Nanobody variants against a BadM/Rrf2 family regulator

The target is a bacterial transcriptional regulator of the BadM/Rrf2 family. Its site is a patch of helices and adjoining loops, and the binder is a 122-residue nanobody (VHH). Nothing here is assayed: all structures and effects on binding are model predictions.

Target sequence: MQLNDFSDYSLRVLVYAAARPDRRCATAEVASAFGISRHHVVKVVHTLQRLGYLETTRGRGGGFQLAHAPEAIRVGDVIRQTEGTLSLVECFDDGSTCPLTPACGLKLALEEAFGAFFATLDRWTLADIIGQPRWIARARLLHPEDDHVHV

Starting binder: QVQLVESGGALVQPGGSLRLSCAASGFTSSDSPWRWYRQAPGKEREWVAGINTATGITSYEDSVEGRFTISRDDARNTVYLQMNSLKPEDTAVYYCTKFEFPSSSGGAKQYWGQGTQVTVSS

In silico complex, binder last:
Amino acid sequence: MQLNDFSDYSLRVLVYAAARPDRRCATAEVASAFGISRHHVVKVVHTLQRLGYLETTRGRGGGFQLAHAPEAIRVGDVIRQTEGTLSLVECFDDGSTCPLTPACGLKLALEEAFGAFFATLDRWTLADIIGQPRWIARARLLHPEDDHVHV
Amino acid sequence: QVQLVESGGALVQPGGSLRLSCAASGFTSSDSPWRWYRQAPGKEREWVAGINTATGITSYEDSVEGRFTISRDDARNTVYLQMNSLKPEDTAVYYCTKFEFPSSSGGAKQYWGQGTQVTVSS
Repeated sequence: MQLNDFSDYSLRVLVYAAARPDRRCATAEVASAFGISRHHVVKVVHTLQRLGYLETTRGRGGGFQLAHAPEAIRVGDVIRQTEGTLSLVECFDDGSTCPLTPACGLKLALEEAFGAFFATLDRWTLADIIGQPRWIARARLLHPEDDHVHV
Repeated sequence: QVQLVESGGALVQPGGSLRLSCAASGFTSSDSPWRWYRQAPGKEREWVAGINTATGITSYEDSVEGRFTISRDDARNTVYLQMNSLKPEDTAVYYCTKFEFPSSSGGAKQYWGQGTQVTVSS
């Protein structure tokens, strides 16, 4: 089981911005840092801004930054908002062909498992992710130190 | 009503130690992210340390790492900041904050205490 690419990229963009809470980030620098297309980063930033996770500024010296403290952004909330349908099996969907859909014991068990998945991720924030010692060292290597100039 | 009360601020000599406390009351959940901030005269408020009591994960600003330790007492719903090897540049008002998430849609609310004064001078 795997998160879709949009959720993966969304988490990467948020984590990158969380490591630089005092300056704006450019889409090009994030694309370079993670080896993903600038086109995808632009789409992700636009969606995260619409969802309220990022603030964007246009023009020279523009870019994006976190709209909230990293402690205010739960991983579970991001994934809920960036994943499409969260169905594990056909019987979660409208138009299911399963004859037992309303009372399916398998559906009940899988709904409980989904609840536990998000209950776990709701305990984790962006601050917890960037607070990992080995992650901090790697994240700092991705940041160009001479880009501390702000407009 | 929810409340955060900091205590333990004092005047200490350089190289000294001090422990700050932040007691929470009226919150619906004891497990959440907490932060310590500080504000020196004429400067902007800056982050010092954080703990997420839901995960036990701590973090520190570079200039205090190795000297300050954040910890918790869940039974008393209290977070501590142990400050060792204090320097004059640590002089500031120290604020405790705590987050809550009143809905599952990701809205966070941050609560602040009134602050406690720490002064490091000879």

Numbering is sequential along each chain, not by an antibody scheme. At the start, the binder's CDR1 meets target Glu71 through Pro33 and a salt bridge from Arg35. CDR2 lies against target Arg123, Trp124 and Asp128, and CDR3 against target Ala69, Glu71, Ala72 and Arg74. Each substitution is made on the baseline, the best design so far, and is carried forward only if it improves on it.

Trial 1. Here the binder carries S59Q, in CDR2, and is predicted to outperform the baseline in binding. Ser59 has no steady contact with the target. The longer glutamine hydrogen-bonds to the backbone of target Ala127 and rests against Ala127 and Gly131, so added reach plausibly explains the gain. S59Q enters the baseline.

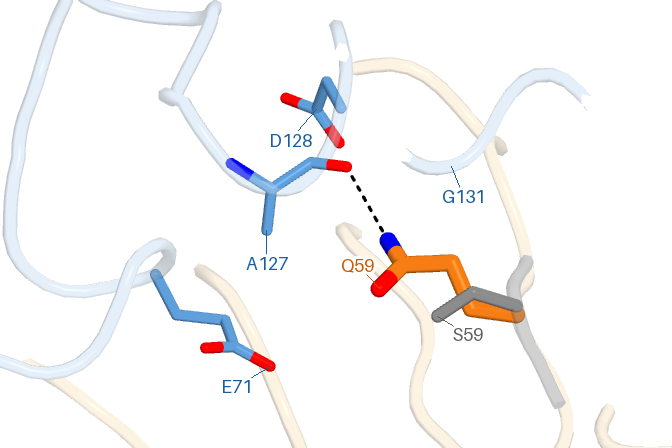
S59Q with target Glu71, Ala127, Asp128 and Gly131; in close-ups the old side chain is gray, the new one orange and the target's residues blue. Dashes in these pictures mark polar contacts in a single prediction; a bond that most other predictions lack is treated as absent in the text.

Trial 2. For A108G, in CDR3, the predicted outcome is a loss of affinity. Ala108 sits against target Ala72, and with glycine the binder cannot be placed reliably. Removing the methyl group probably costs a small nonpolar contact and loosens the loop. Ala108 stays.

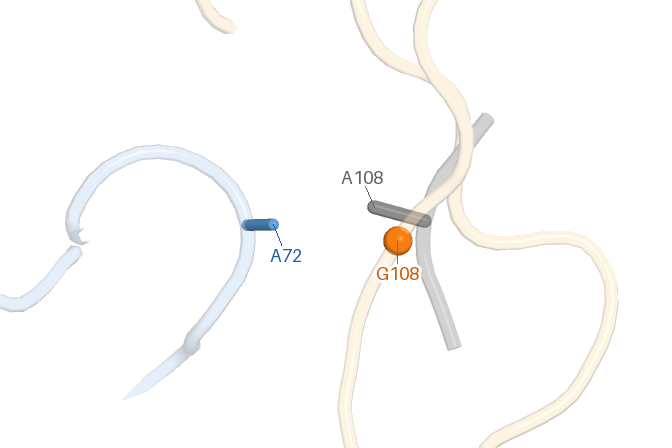
A108G with target Ala72.

Trial 3. The binder is changed by A54R, in CDR2, and what follows for predicted binding is severe impairment. Ala54 touches target Arg123 and hydrogen-bonds to it through its own backbone. The variant has no dependable bound structure, but a long, positive side chain beside a target arginine could bring both crowding and repulsion.

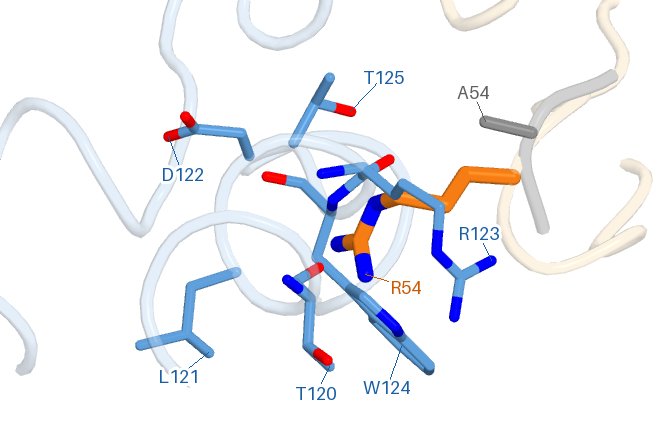
A54R laid onto the earlier design's pose, with target residues Thr120 through Thr125.

Trial 4. The P33L variant, altered in CDR1, seems in the model to bind far less strongly than the baseline. Pro33 rests on target Glu71, while the leucine variant settles into no clear position. Leucine is bulkier and lacks the ring that restrains the backbone, and either difference may matter.

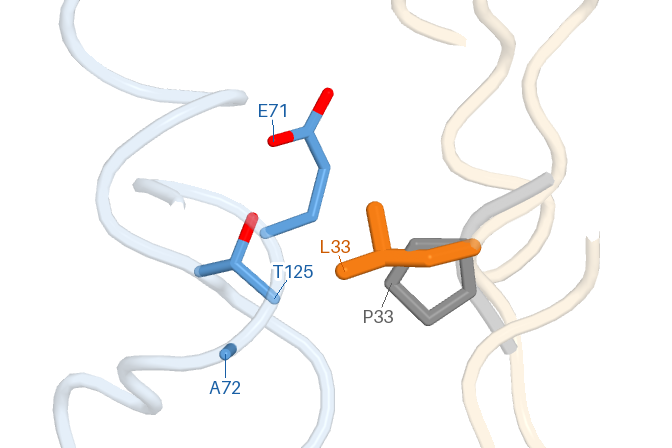
P33L laid onto the earlier design's pose, with target Glu71, Ala72 and Thr125.

Trial 5. As I read the prediction, T55S in CDR2 is a large loss for binding. Thr55 lies against target Arg123 and Trp124 and hydrogen-bonds to Asp128. Serine keeps a hydroxyl, yet the complex becomes uncertain. This suggests that threonine's methyl group matters, by filling space or by holding the hydroxyl in line.

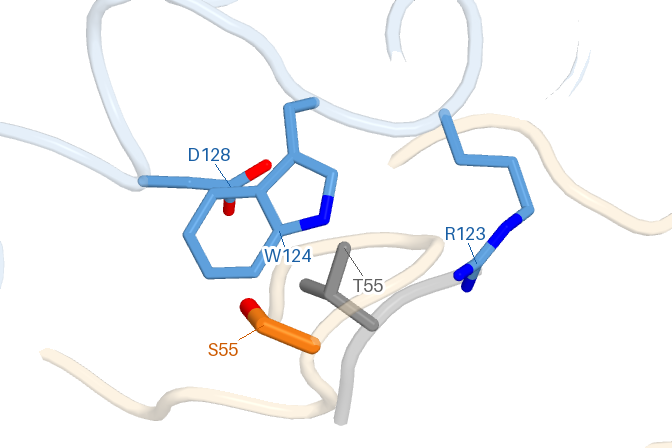
T55S laid onto the earlier design's pose, with target Arg123, Trp124 and Asp128.

Trial 6. Under evaluation is N52G, in CDR2, and the result is a much looser predicted binder than the baseline. Asn52 hydrogen-bonds to the backbone of target Arg123 and to Asp128, which it also lies against. Glycine has no side chain to bridge these residues, which may be why no convincing bound arrangement emerges.

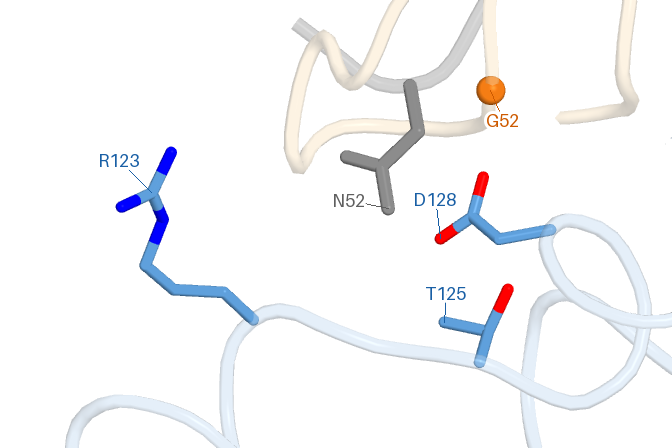
N52G with target Arg123, Thr125 and Asp128.

Trial 7. Here the binder carries N52V and is predicted to fall far short of the baseline in binding. Its placement is again unresolved. Valine has roughly the bulk of asparagine, but its side chain cannot hydrogen-bond to target Arg123 or Asp128. Filling the space is apparently not enough, and Asn52 stays.

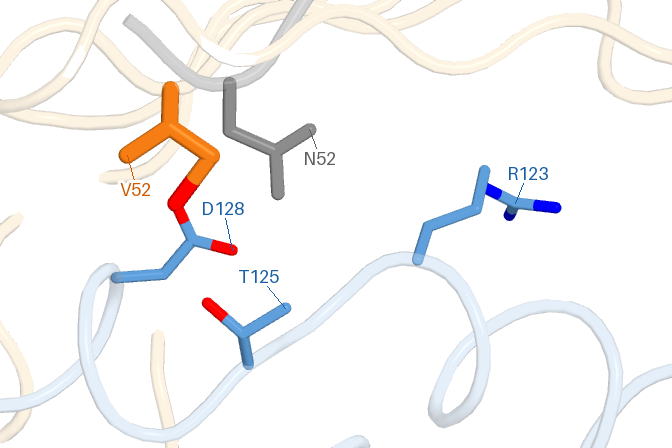
N52V with target Arg123, Thr125 and Asp128.

Trial 8. For F99G, in CDR3, the predicted outcome is a large loss of affinity. Phe99 covers target Glu71 and Ala72 in the baseline, and the variant yields no trustworthy complex. Deleting the ring likely leaves a gap at the interface and may also unsettle the base of the loop.

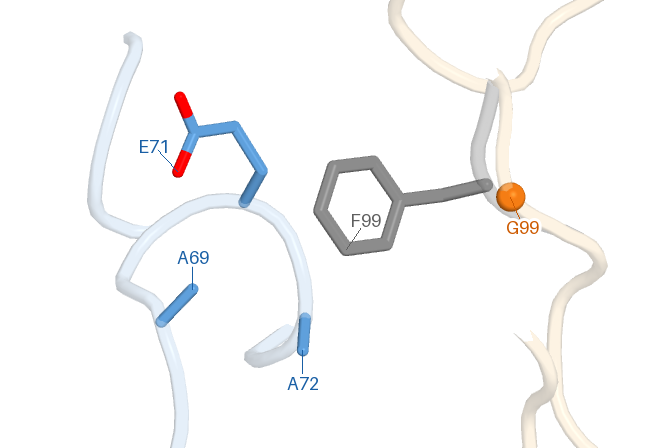
F99G laid onto the earlier design's pose, with target Ala69, Glu71 and Ala72.

Trial 9. The binder is changed by I57Y, in CDR2, and modelled binding is impaired. Ile57 contacts target Trp124 and Asp128. Tyrosine keeps those partners and also reaches Gln132, so the contacts do not explain the loss. Touching more of the target need not mean fitting it better, and Ile57 stays.

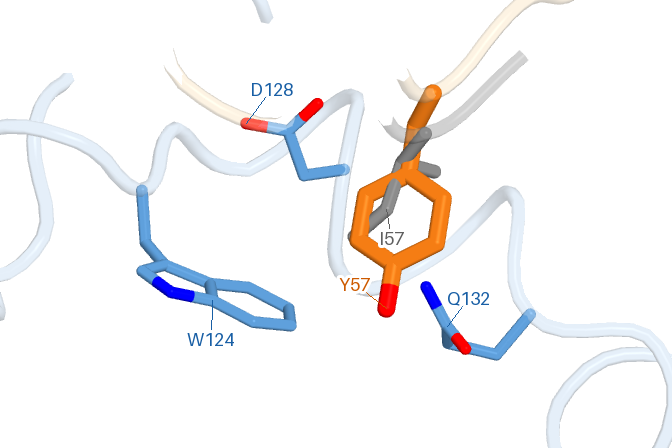
I57Y with target Trp124, Asp128 and Gln132.

Trial 10. The G107P variant, altered in CDR3, seems in the model to bind more strongly than the baseline. Gly107 makes no lasting contact, whereas proline lies against target Tyr53 and His68. Elsewhere, binder Ser105 gains a hydrogen bond to target Asp77, binder Phe99 touches target Ala69, and framework Trp47 touches target Val151. Proline suits aromatic neighbours and may also stiffen the loop in a useful shape. G107P joins S59Q in the baseline.

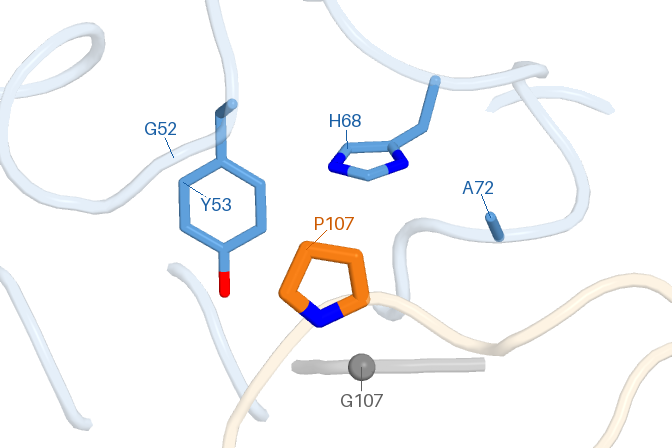
G107P with target Gly52, Tyr53, His68 and Ala72.

Trial 11. As I read the prediction, A108G, now beside binder Pro107, is a large loss for binding. In this baseline Ala108 both touches target Ala72 and shares a backbone-to-backbone hydrogen bond with it. The variant cannot be docked with any certainty. Glycine could in principle make the same bond, so the missing methyl group or the added flexibility is the likelier cause.

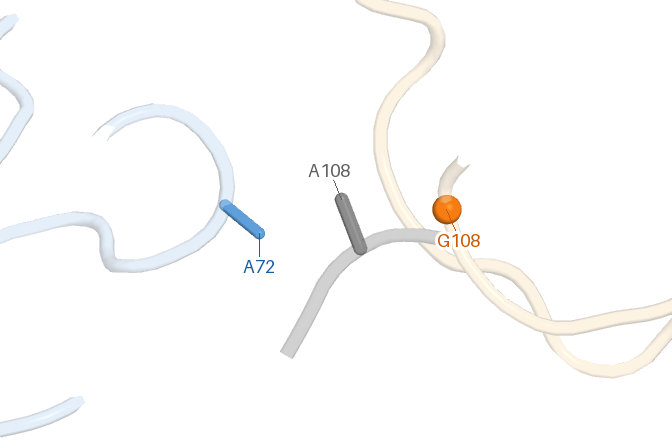
A108G with target Ala72.

Trial 12. Under evaluation is G106K, in CDR3, and the result is a much looser predicted binder than the baseline. The backbone of Gly106 hydrogen-bonds to target Asp77. Lysine might seem a good partner for that acid, but the variant finds no well-defined binding position. The loop may need glycine's small size or its unusual backbone angles here.

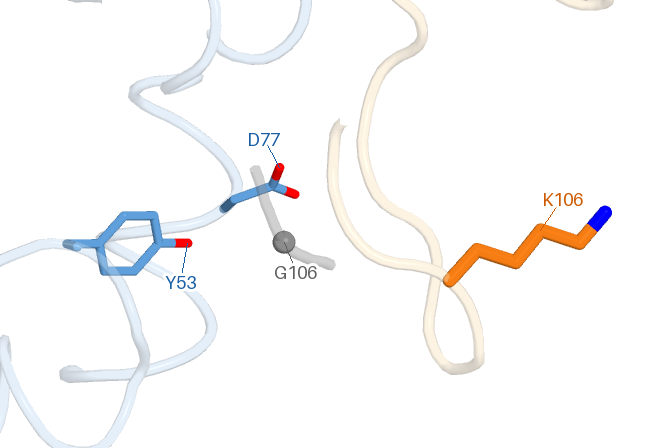
G106K laid onto the earlier design's pose, with target Tyr53 and Asp77.

Trial 13. Here the binder carries P33T, in CDR1, and is predicted to underperform the baseline in binding. Threonine still touches target Glu71, but binder Thr55 loses its hydrogen bond to target Asp128, and binder Gln59 no longer rests against target Ala127. Taken with P33L, this suggests that the compact, rigid proline helps seat the neighbouring CDR2.

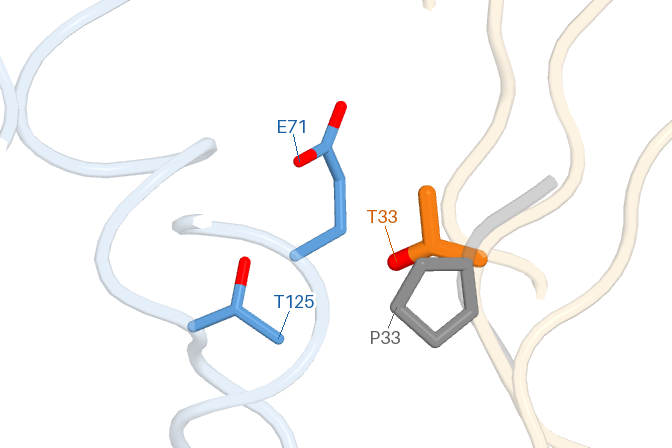
P33T with target Glu71 and Thr125.

Trial 14. For S105P, in CDR3, the predicted outcome is a gain of affinity. Ser105 touches target Asp77 and Gln81 and hydrogen-bonds to Asp77. Proline gives up that bond but lies along Asp77, Arg80 and Gln81, and its backbone hydrogen-bonds to Gln81. Binder Trp47 loses contact with target Val151. A broader fit on this helix and a stiffer loop probably outweigh the losses. S105P is carried forward.

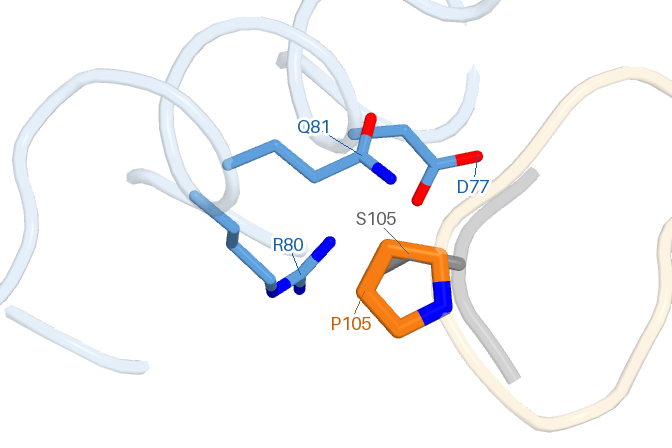
S105P with target Asp77, Arg80 and Gln81.

Trial 15. The binder is changed by Q59S, restoring the starting CDR2 residue, with essentially no net effect on predicted binding. Gln59 hydrogen-bonds to the backbone of target Ala127 and touches Gly131, while serine holds no steady contact. The contacts do not explain the tie, though glutamine may matter less now that CDR3 is more fully engaged. The baseline keeps Gln59.

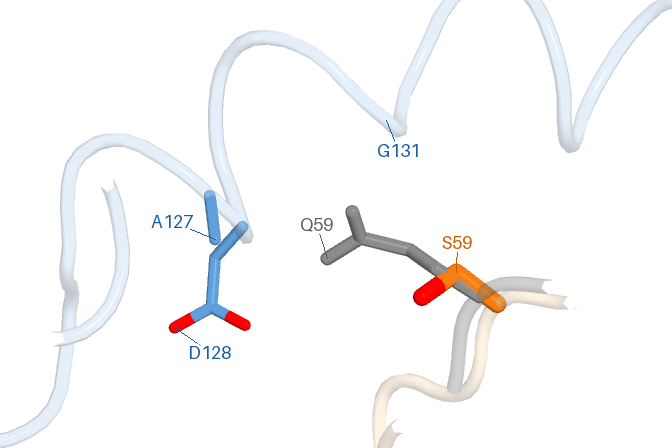
Q59S with target Ala127, Asp128 and Gly131.

Trial 16. The F101Q variant, altered in CDR3, seems in the model to bind far less strongly than the baseline. Phe101 lies across target Ala72 and Arg74. Glutamine keeps the Arg74 contact and adds a hydrogen bond to Asp77, but leaves Ala72. Binder Pro105 also loses its contact with target Arg80 and its bond to Gln81. The new polar bond appears a poor exchange for a ring that may support the rest of the loop.

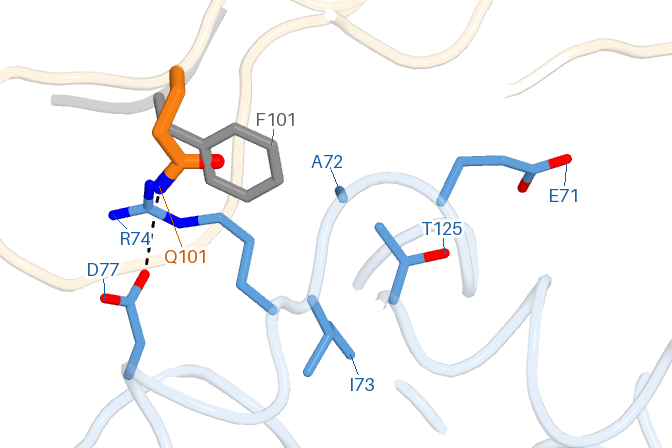
F101Q with target Glu71, Ala72, Ile73, Arg74, Asp77 and Thr125.

Trial 17. As I read the prediction, N52Y in CDR2 is a large loss for binding. Tyrosine leans on target Ala127, Asp128 and Gly131 but lacks asparagine's hydrogen bonds, and binder Ala54 and Thr55 let go of target Arg123. New contacts form between binder Pro33 and target Thr125, binder Thr53 and target Asp128, and binder Ala54 and target Trp124. The large ring seems to push CDR2 into a less favorable position.

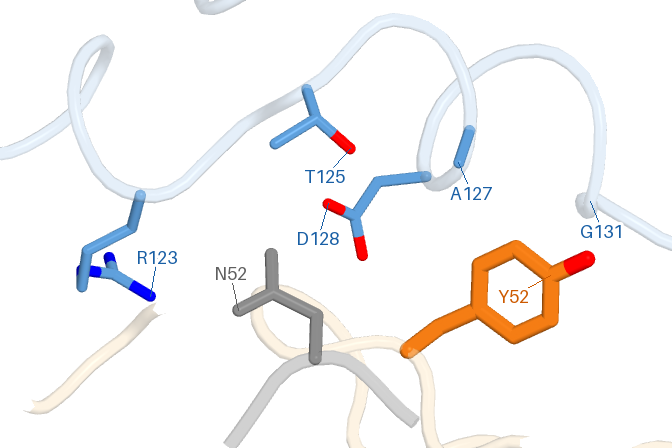
N52Y with target Arg123, Thr125, Ala127, Asp128 and Gly131.

Trial 18. Under evaluation is G106E, in CDR3, and the result is a much looser predicted binder than the baseline. The backbone bond to target Asp77 disappears, and glutamate finds no steady partner. Binder Pro105 also loses its contacts with target Asp77 and Arg80 and its bond to Gln81. Repulsion from Asp77 may contribute, but since lysine also fares badly, the loss of glycine itself is the likelier cause.

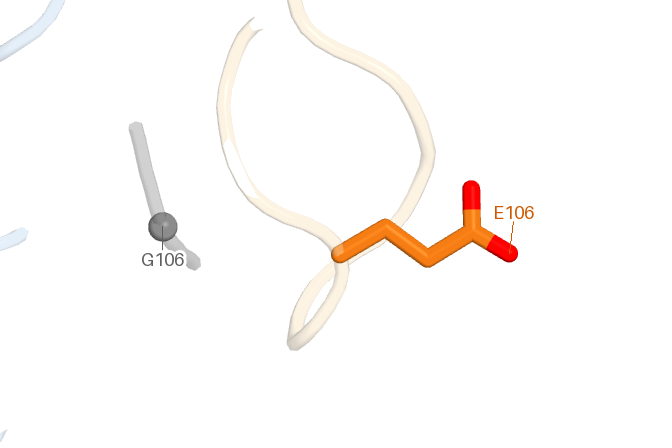
G106E with the old binder laid onto the new pose and no target residue close enough to be drawn.

The best design of the series carries S59Q, G107P and S105P. It ranks far above the start in predicted binding, and its interface is modelled with moderate confidence.

Final binder: QVQLVESGGALVQPGGSLRLSCAASGFTSSDSPWRWYRQAPGKEREWVAGINTATGITQYEDSVEGRFTISRDDARNTVYLQMNSLKPEDTAVYYCTKFEFPSSPGPAKQYWGQGTQVTVSS

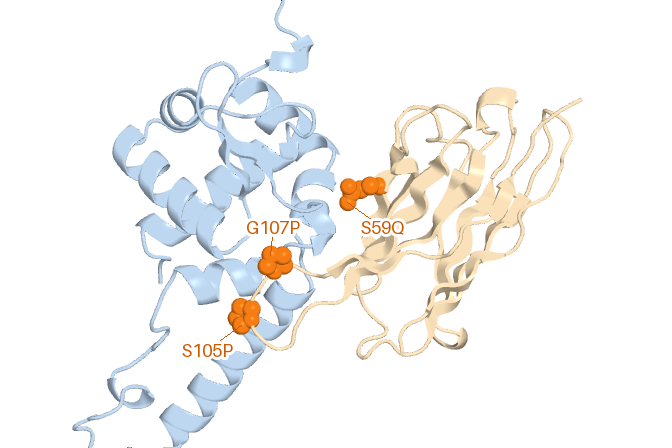
The whole final complex, with the target pale blue, the binder pale orange and the side chains that differ from the start as orange spheres.

Around target Arg123, Trp124 and Asp128, the predictions favor a compact, hydrogen-bonding CDR2: the amide of Asn52, a small Ala54, the hydroxyl and methyl of Thr55, and isoleucine over tyrosine at 57. Binder Gln59 helps the starting design but appears dispensable once CDR3 has the added prolines. At target Glu71, they favor proline at binder position 33. The salt bridge from binder Arg35 persists, though no trial tests it.

In CDR3 they favor aromatic rings at 99 and 101 and alanine at 108, all gathered around target Ala72. They also favor a Pro105–Gly106–Pro107 stretch, with the first proline along the target helix bearing Asp77, Arg80 and Gln81, the glycine backbone bonded to target Asp77, and the second proline against target Tyr53 and His68.

The predictions argue against long charged side chains at binder positions 54 and 106, glycine at 99 or 108, glutamine at 101, and giving up the amide at 52. They favor new contacts from positions that contribute little or can fit more closely, provided the CDR2 hydrogen bonds and the CDR3 rings stay in place.